A binder for this site on the bacterial peptide methionine sulfoxide reductase MsrA has to satisfy two kinds of chemistry at once. The target's helices present aromatic and aliphatic side chains that invite nonpolar cover, while the neighbouring loops carry cysteines, acidic residues and a tyrosine. Covering nonpolar surface is generally favorable, but a polar group that gives up its water needs a new partner in the right place.

The target sequence is: MPISPLSARCCSLLLIAGFASPAMADNTDTASAVFAAGCFWCVEEAYDKVEGVVSTISGFSGGDVADPSYDQVVAGGTGHAEAVKVEYDPSRVDYDTLLYVFWRNVDPFAENRQFCDEGPSYRSALFPMDAEQRRLAEASREAVAERFDRQVATEISDFEAFYPAETYHQNFYDKNPLRYRFYKSACGRSDRLEEIWGDEAEASARS

The starting design, a minibinder of 74 residues, is: QKLPPAEFEKKTRKFFRKMLRRLEAGDDEKVVMGEIKELMDSLDDEELLIFASVMMEVVNKKYPKKIAHFLFHN

Folding the sequences together gives this model.
């Protein structure tokens, strides 16, 4: 049984709400993920549309040559794929959502190419950076294989290194909108994605 | 000097029909694509829009993958 206080005269006024803590703005807790889905101009645009993505960098991953040039990668023999490193706010978007976006931006059945771009540097690949990303990447590939009742060509290889491409390649879709639109249309990327994914093609969020 | 848009479009149609005939005749693809790229790289934005529209109309179904890849990755 609670005990009544003997006397209280006044001062009901001091019902001070607790504080809202001031937001001590950190530099944010961001996470990284690396995706290869063909021409990184298009992949960079695809991820820049995703809410919670902080930044994108076009570059190279999956090969054995450090600090390669674009010309070295395209010529072949480096083992690299064109890739985009995605920095994201994990409180706003999760890796599963980034995988959802990845798949709606690839032809999962194309080997050593994507759309009009042929060669090992244009292959689709996931480069998981830890065990959780690997688990989720593998589960997502299995789900795609099951959905289409087909083998999926997309590689899953543990992340080792990412090398940024030359400045010319960064934000190409924004710096060169007419050339980018011409390339993307002539390459047939959107048309092929619609054949595979229908209304989900190029989605920037789960529906 | 720069042609009026309608004249540029007509010239560009002739150009792409010639390029298509050369490809269909078995001419060296790198040479044909190189000539297409040289023209594209010389264009301003207005001309590029016309160039792109004509290319998509004239050659798109037969050669879009080869031309697009070459023009932007070589």
């Amino acid at each position: 049984m609670p005990i009544s206080p003997l006397s209280a005269r006044c001062c009901s006024l001091l019902l001070i709400a607790g504080f809202a803590s001031p937001a001590m703005a950190d530099n944010t807790d961001t996470a990284s993920a690396v995706f290869a889905a063909g021409c990184f101009w298009c992949v960079e645009e695809a991820y820049d549309k995703v809410e919670g993505v902080v930044s994108t960098i076009s570059g190279f991953s999956g090969g054995d040559v450090a600090d390669p040039s674009y010309d070295q990668v395209v010529a072949g023999g480096t083992g690299h794929a064109e890739a985009v490193k995605v920095e994201y706010d994990p409180s706003r978007v999760d890796y599963d959502t980034l995988l959802y976006v990845f798949w709606r931006n690839v032809d999962p059945f194309a080997e050593n190419r994507q759309f009009c771009d042929e060669g090992p540097s244009y292959r689709s690949a996931l480069f998981p950076m830890d065990a959780e990303q690997r688990r989720l990447a593998e589960a997502s590939r299995e789900a795609v294989a099951e959905r289409f009742d087909r083998q999926v060509a997309t590689e899953i290889s543990d992340f080792e290194a990412f090398y940024p491409a030359e400045t010319y390649h960064q934000n190409f879709y924004d710096k060169n909108p007419l050339r980018y639109r011409f390339y993307k249309s002539a390459c047939g990327r959107s048309d092929r994605l619609e054949e595979i994914w229908g209304d989900e093609a190029e989605a920037s969020a789960r529906s | 000097q720069k042609l009026p848009p309608a004249e540029f479009e007509k010239k560009t149609r002739k150009f792409f029909r010639k390029m298509l005939r050369r490809l269909e005749a078995g001419d060296d693809e790198k040479v044909v694509m190189g000539e297409i790229k040289e023209l594209m790289d010389s264009l301003d934005d207005e001309e590029l829009l016309i160039f792109a529209s004509v290319m998509m109309e004239v050659v798109n179904k037969k050669y879009p993958k080869k031309i697009a890849h070459f023009l932007f990755h070589n």

All the structures and binding outcomes described here come from computation, and none has been measured. Each mutant is compared with the parent, meaning the best design so far.

In the starting model, binder helix 3 lies along the target stretch from Leu178 to Ala186. Its Leu48, Phe51, Ala52 and Met55 gather around target Phe182, joined by Met40 from helix 2. Binder helix 4 sets Phe72 against target Trp41, Arg179, Phe182 and Tyr183, and offers His69 and His73 as hydrogen-bond partners to target Asp117.

Leu43Ile, in the binder loop between helices 2 and 3, outperforms the starting design in silico. Either side chain only grazes target Arg179, but binder Leu48 gains a contact with target Leu178. Isoleucine branches closer to the backbone than leucine, so it may adjust how the loop seats helix 3. This mutant becomes the parent.

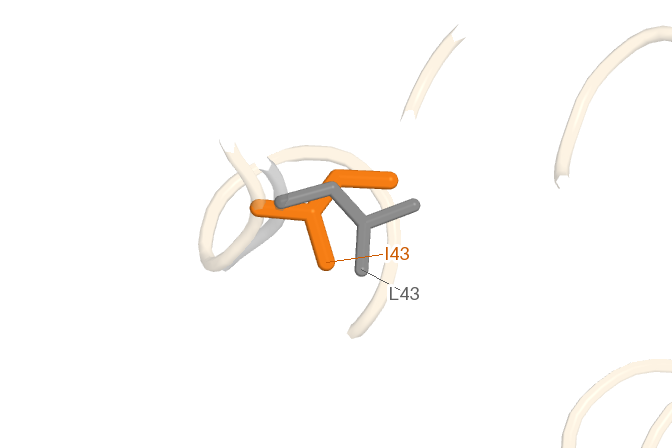
Leu43Ile is shown with the old side chain in gray and the new one in orange; target residues, blue in the close-ups, are too distant to appear here. Here and below, any dashes link polar atoms that lie close in one sampled model; the text goes by what most predictions agree on, which may be fewer bonds.

Met56Phe, in binder helix 3, underperforms the parent in silico. Methionine rests on target Ala186, whereas the ring also reaches target Phe182 and Ser185. The wider contact does not explain the loss, and it shows that touching more of the target need not improve a prediction. Met56 stays.

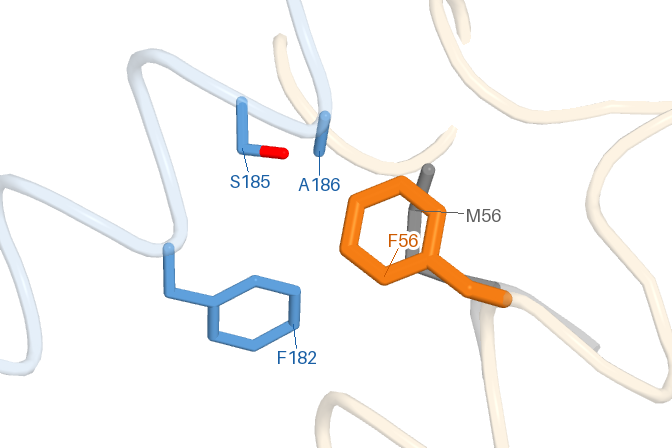
Met56Phe is shown with target Phe182, Ser185 and Ala186.

With Val59Phe, in the loop after binder helix 3, the mutant is about level with the parent. Neither residue has a lasting contact with the target, so the added ring presumably has nothing to cover. Target Cys187 merely trades binder Ala68 for Lys65 as a neighbour. The change is not kept.

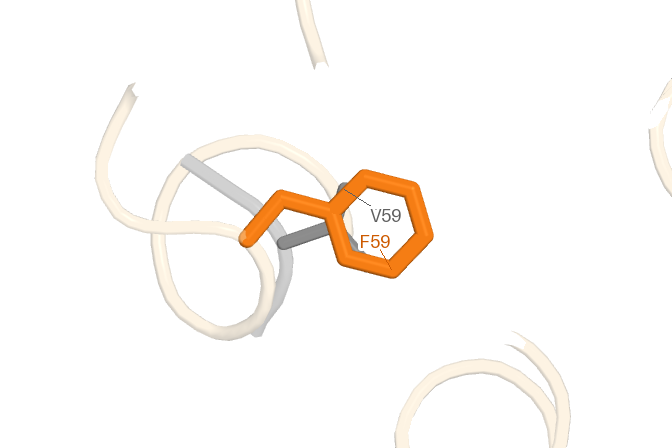
Val59Phe is shown with no target residue near enough to draw.

Asp45Phe, at the start of binder helix 3, underperforms by a wide margin in silico. Aspartate lies against target Leu178, which might seem a good partner for a ring, yet the mutant cannot be placed reliably on the target. Aspartate often stabilizes the first turn of a helix, and losing that support is one possible cause. Asp45 is retained.

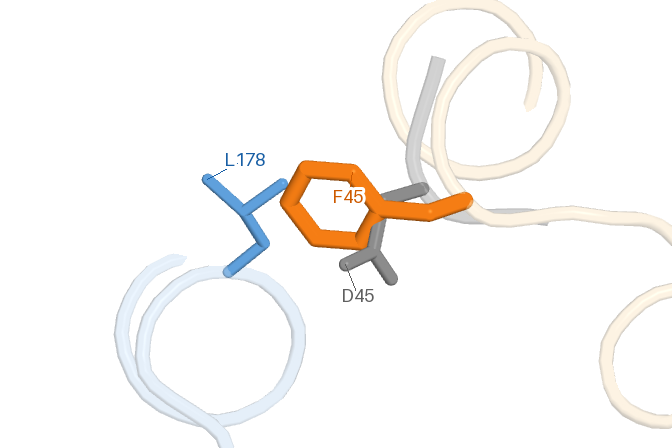
Asp45Phe is laid onto the parent's pose beside target Leu178.

Met55Leu, further along helix 3, greatly underperforms the parent in silico. Methionine presses against target Phe182, and with leucine no dependable binding arrangement emerges. Both are hydrophobic, so shape is the likelier issue: the shorter, branched leucine may meet the target ring poorly. The parent is unchanged.

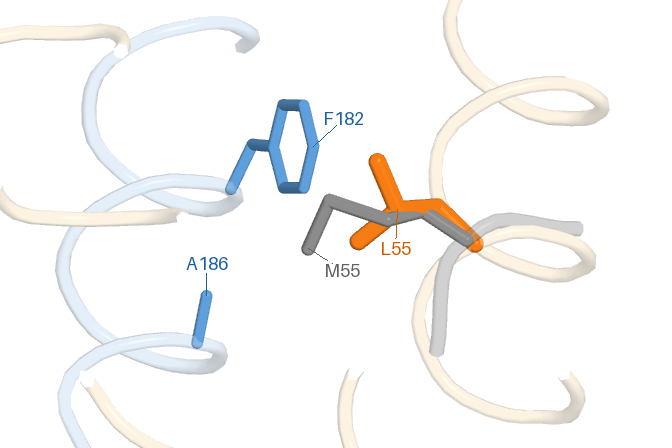
Met55Leu is shown with target Phe182 and Ala186.

Lys65Trp, in binder helix 4, roughly matches the parent in silico. Lysine touches target Cys116. Tryptophan spreads over target Arg113, Phe115, Cys116 and Cys187 and hydrogen-bonds to the Cys187 backbone, while binder Ala68 loses its contact with that cysteine. There appears to be room for a large ring but no net reward, and lysine stays.

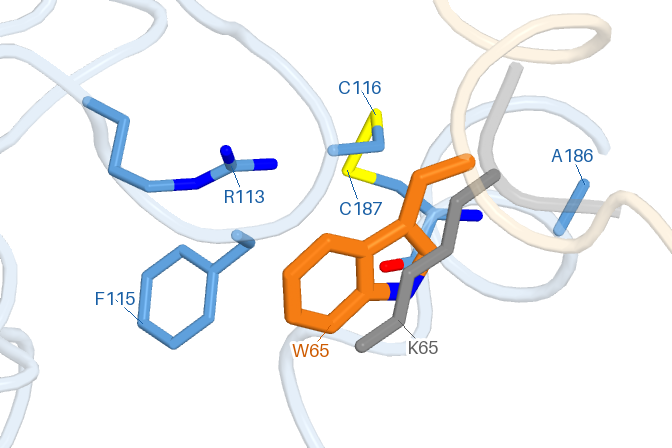
Lys65Trp is shown with target Arg113, Phe115, Cys116, Ala186 and Cys187.

One turn along helix 4, His69Tyr underperforms severely in silico. Histidine sits among target Cys116, Asp117 and Tyr122 and hydrogen-bonds to Asp117. Tyrosine still touches the latter two, but loses Cys116 and the hydrogen bond, probably because its hydroxyl lies too far out to replace a ring nitrogen. A new bond from binder His73 to target Tyr122 does not compensate, and the change is dropped.

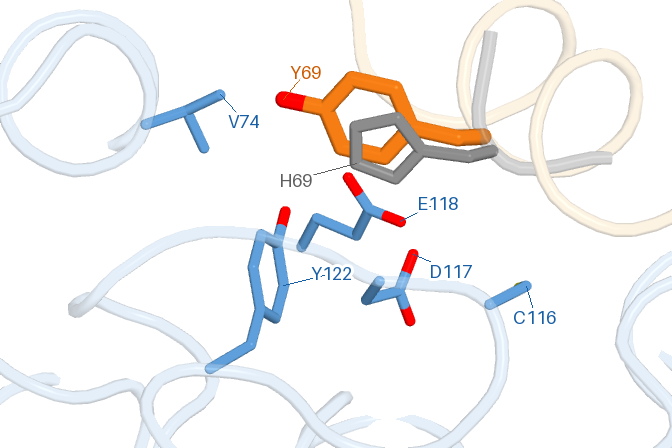
His69Tyr is shown with target Val74, Cys116, Asp117, Glu118 and Tyr122.

The mutant Ala52Gly, in the middle of helix 3, underperforms in silico. Alanine's methyl group meets target Phe182, which glycine scarcely reaches, and binder Ala68 also loses touch with target Cys187. The cost may come from the gap beside the ring, from glycine's tendency to loosen a helix, or both. Ala52 remains.

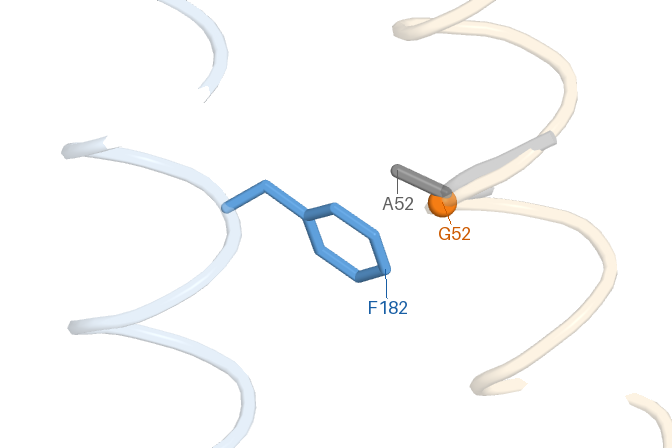
Ala52Gly is shown with target Phe182.

His73Ser, near the binder's C terminus, heavily underperforms the parent in silico. In the parent, this histidine hydrogen-bonds to target Tyr70, Asp117 and Tyr183 and leans on Tyr183. The mutant has no trustworthy position on the target. Serine is also polar, but is probably too short to span these partners, and it is not adopted.

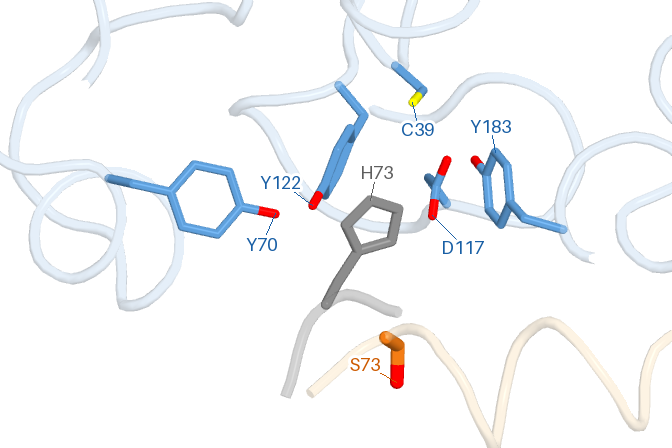
His73Ser is shown with target Cys39, Tyr70, Asp117, Tyr122 and Tyr183.

His69Asn, in helix 4, underperforms by a large margin in silico, leaving the modelled complex uncertain. Asparagine can sometimes mimic a histidine hydrogen bond, but it lacks the ring that fits among target Cys116, Asp117 and Tyr122. Together with the tyrosine mutant, this suggests that both ring shape and donor placement matter. His69 is kept.

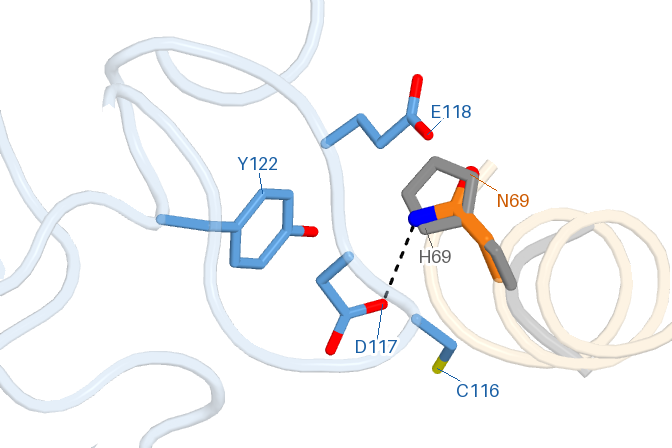
His69Asn is shown with target Cys116, Asp117, Glu118 and Tyr122.

Met55Phe, in helix 3, outperforms the parent by a large margin in silico. Its partner is still target Phe182, now met by another aromatic ring. Elsewhere, binder Asp41 gains a salt bridge to target Arg179, binder Met56 reaches target Ser185 and binder Asn60 reaches target Ala186, while binder Ala68 leaves target Cys187. A broad, flat ring plausibly seats the helix better than flexible methionine, and much better than short, branched leucine. The parent is now Leu43Ile+Met55Phe.

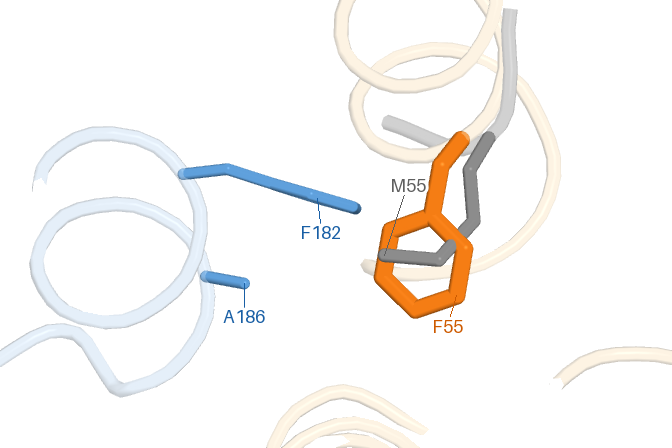
Met55Phe is shown with target Phe182 and Ala186.

In silico, Pro64Gln in binder helix 4 outperforms this parent. Both residues only brush target Ala186, so the benefit is probably indirect: glutamine restores the backbone NH that proline lacks and may make the helix more regular. Binder Lys65 is also no longer close to the like charge of target Arg113, although binder Asn60 gives up its contact with target Ala186 and its hydrogen bond to that backbone. The change is carried forward.

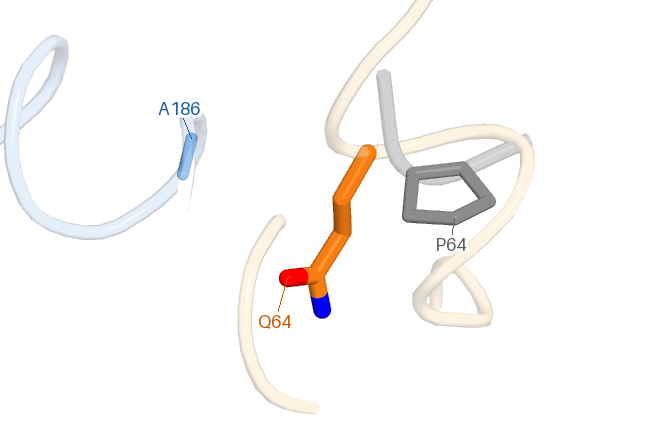
Pro64Gln is shown with target Ala186.

Leu71His, also in helix 4, sharply underperforms in silico. In the current parent, leucine forms part of the nonpolar cover over target Phe182, and with histidine the binder finds no convincing placement. Burying a polar ring there without a hydrogen-bond partner is a likely penalty. Leu71 stays.

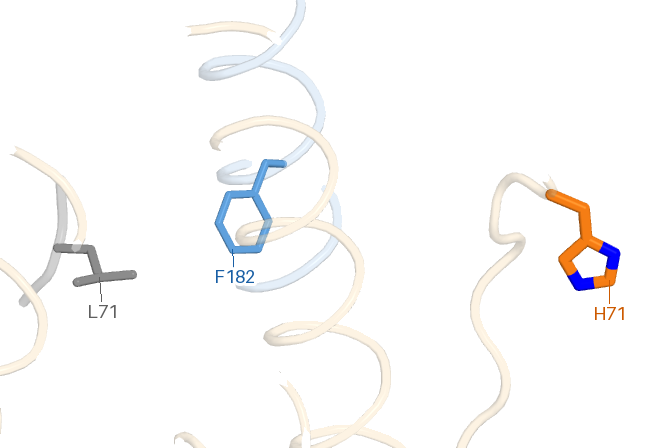
Leu71His is laid onto the parent's pose beside target Phe182.

His73Arg, at the end of helix 4, performs about as well as the parent in silico. Histidine hydrogen-bonds to target Tyr70 and Asp117 and touches Tyr122 and Tyr183. Arginine still bonds to Tyr70, lies along target Cys39, Trp41, Asp117 and Tyr183, and forms a salt bridge with target Glu82, while the bridge from binder Asp41 to target Arg179 disappears. Unlike serine, arginine seems long enough to serve this polar pocket, but the parent keeps histidine.

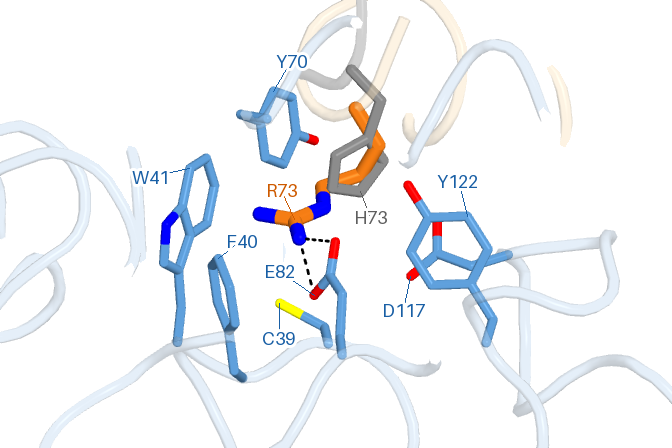
His73Arg is shown with target Cys39, Phe40, Trp41, Tyr70, Glu82, Asp117 and Tyr122.

Gln1Asn, at the binder's N terminus, makes no appreciable difference in silico. Neither amide holds a contact with the target, so shortening the side chain would be expected to matter little. The change is set aside.

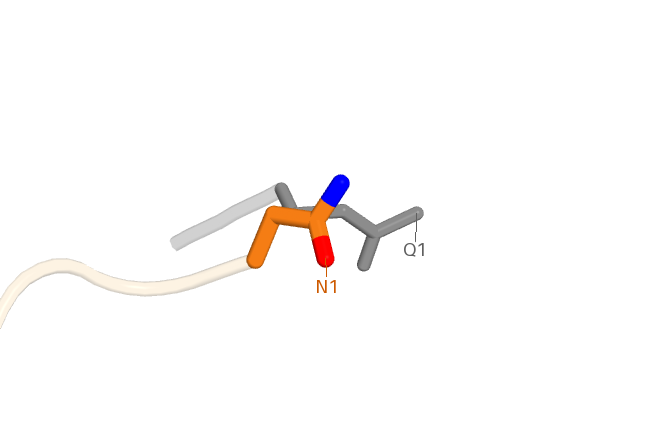
Gln1Asn is shown with no target residue near enough to draw.

For Asp41Asn, in binder helix 2, the computed result is on a par with the parent. Removing the charge reduces the salt bridge with target Arg179 to a glancing contact. That bridge apparently contributes little, perhaps because water solvates the two charges about as well as they satisfy each other. Asp41 remains.

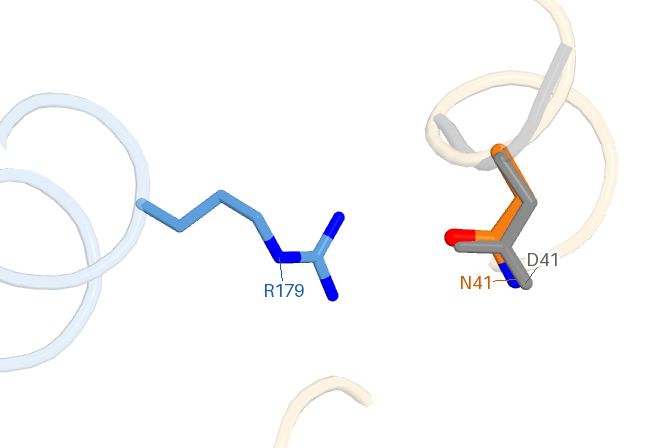
Asp41Asn is shown with target Arg179.

Phe51Met, in helix 3, underperforms the parent in silico. Phenylalanine lies against target Phe182, whereas methionine keeps no consistent hold on the target. Binder Leu48 picks up a contact with Phe182, and binder His73 no longer leans on target Tyr183. The flexible chain seems unable to replace this aromatic wall, so Phe51 is retained.

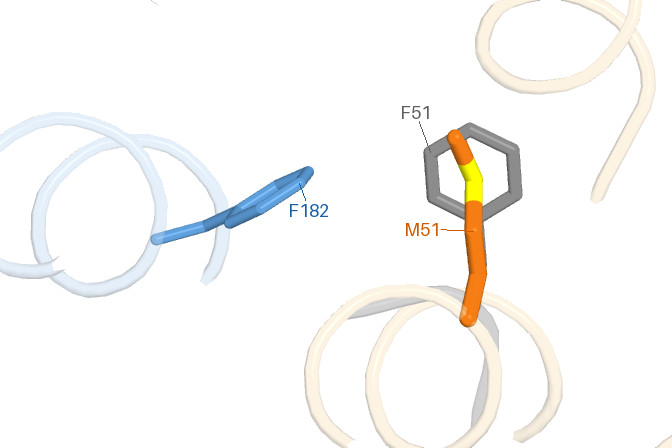
Phe51Met is shown with target Phe182.

Met56Phe, made this time in the parent carrying Leu43Ile+Met55Phe+Pro64Gln, comes out about even in silico. Methionine already covers target Ser185 and Ala186; the ring adds target Phe182, while binder Asp41 loses its bridge to target Arg179. The same change underperforms in the earlier parent, so its cost appears to depend on its surroundings, though the roles of Phe55 and Gln64 cannot be separated. It is not kept.

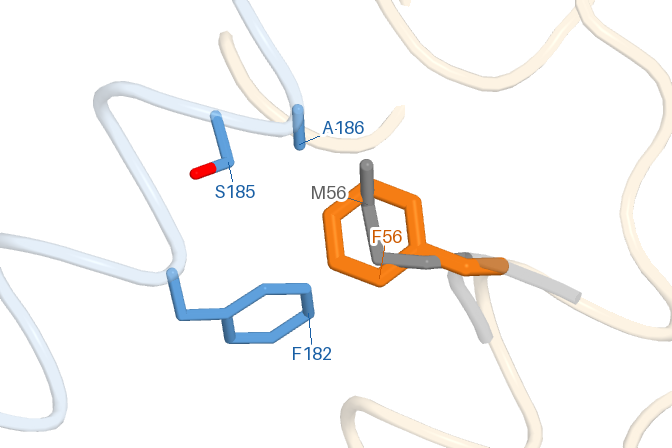
Met56Phe is shown with target Phe182, Ser185 and Ala186.

The best design overall is Leu43Ile+Met55Phe+Pro64Gln, which far outperforms the start in silico and has a confidently predicted interface. Its sequence is: QKLPPAEFEKKTRKFFRKMLRRLEAGDDEKVVMGEIKELMDSIDDEELLIFASVFMEVVNKKYQKKIAHFLFHN

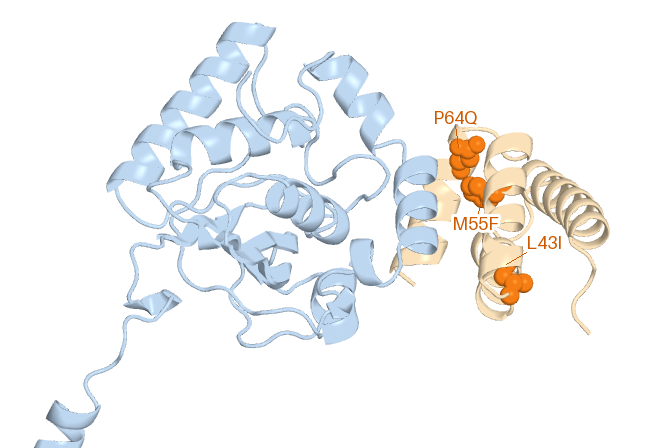
The final complex is shown with the target in pale blue, the binder in pale orange and the changed side chains Ile43, Phe55 and Gln64 as orange spheres.

The predictions favor, above all, a snug nonpolar enclosure for target Phe182: phenylalanines at binder positions 51 and 55, alanine at 52 and leucine at 71. Binder Met40 and Phe72 add to that enclosure, Leu48 and Leu49 cover target Leu178, and binder Lys61 pairs with target Asp191, although no mutant tests these residues. Around target Asp117 and Tyr70, the predictions favor histidine at binder position 69 and a polar side chain with reach, histidine or arginine, at 73. In supporting positions they prefer isoleucine at 43, aspartate at 45 and glutamine over proline at 64, possibly for the way these set up the helices.

The changes to avoid, by the same predictions, are those that thin the cover on target Phe182 or make it polar, replace binder His69 with tyrosine or asparagine, shorten His73 to serine, or put phenylalanine at 45. Extra bulk at binder positions 56, 59 and 65 brings no computed gain, and the charge at 41 appears dispensable. In these models, the target rewards a close fit around its exposed ring and well-placed hydrogen bonds more than a larger area of contact.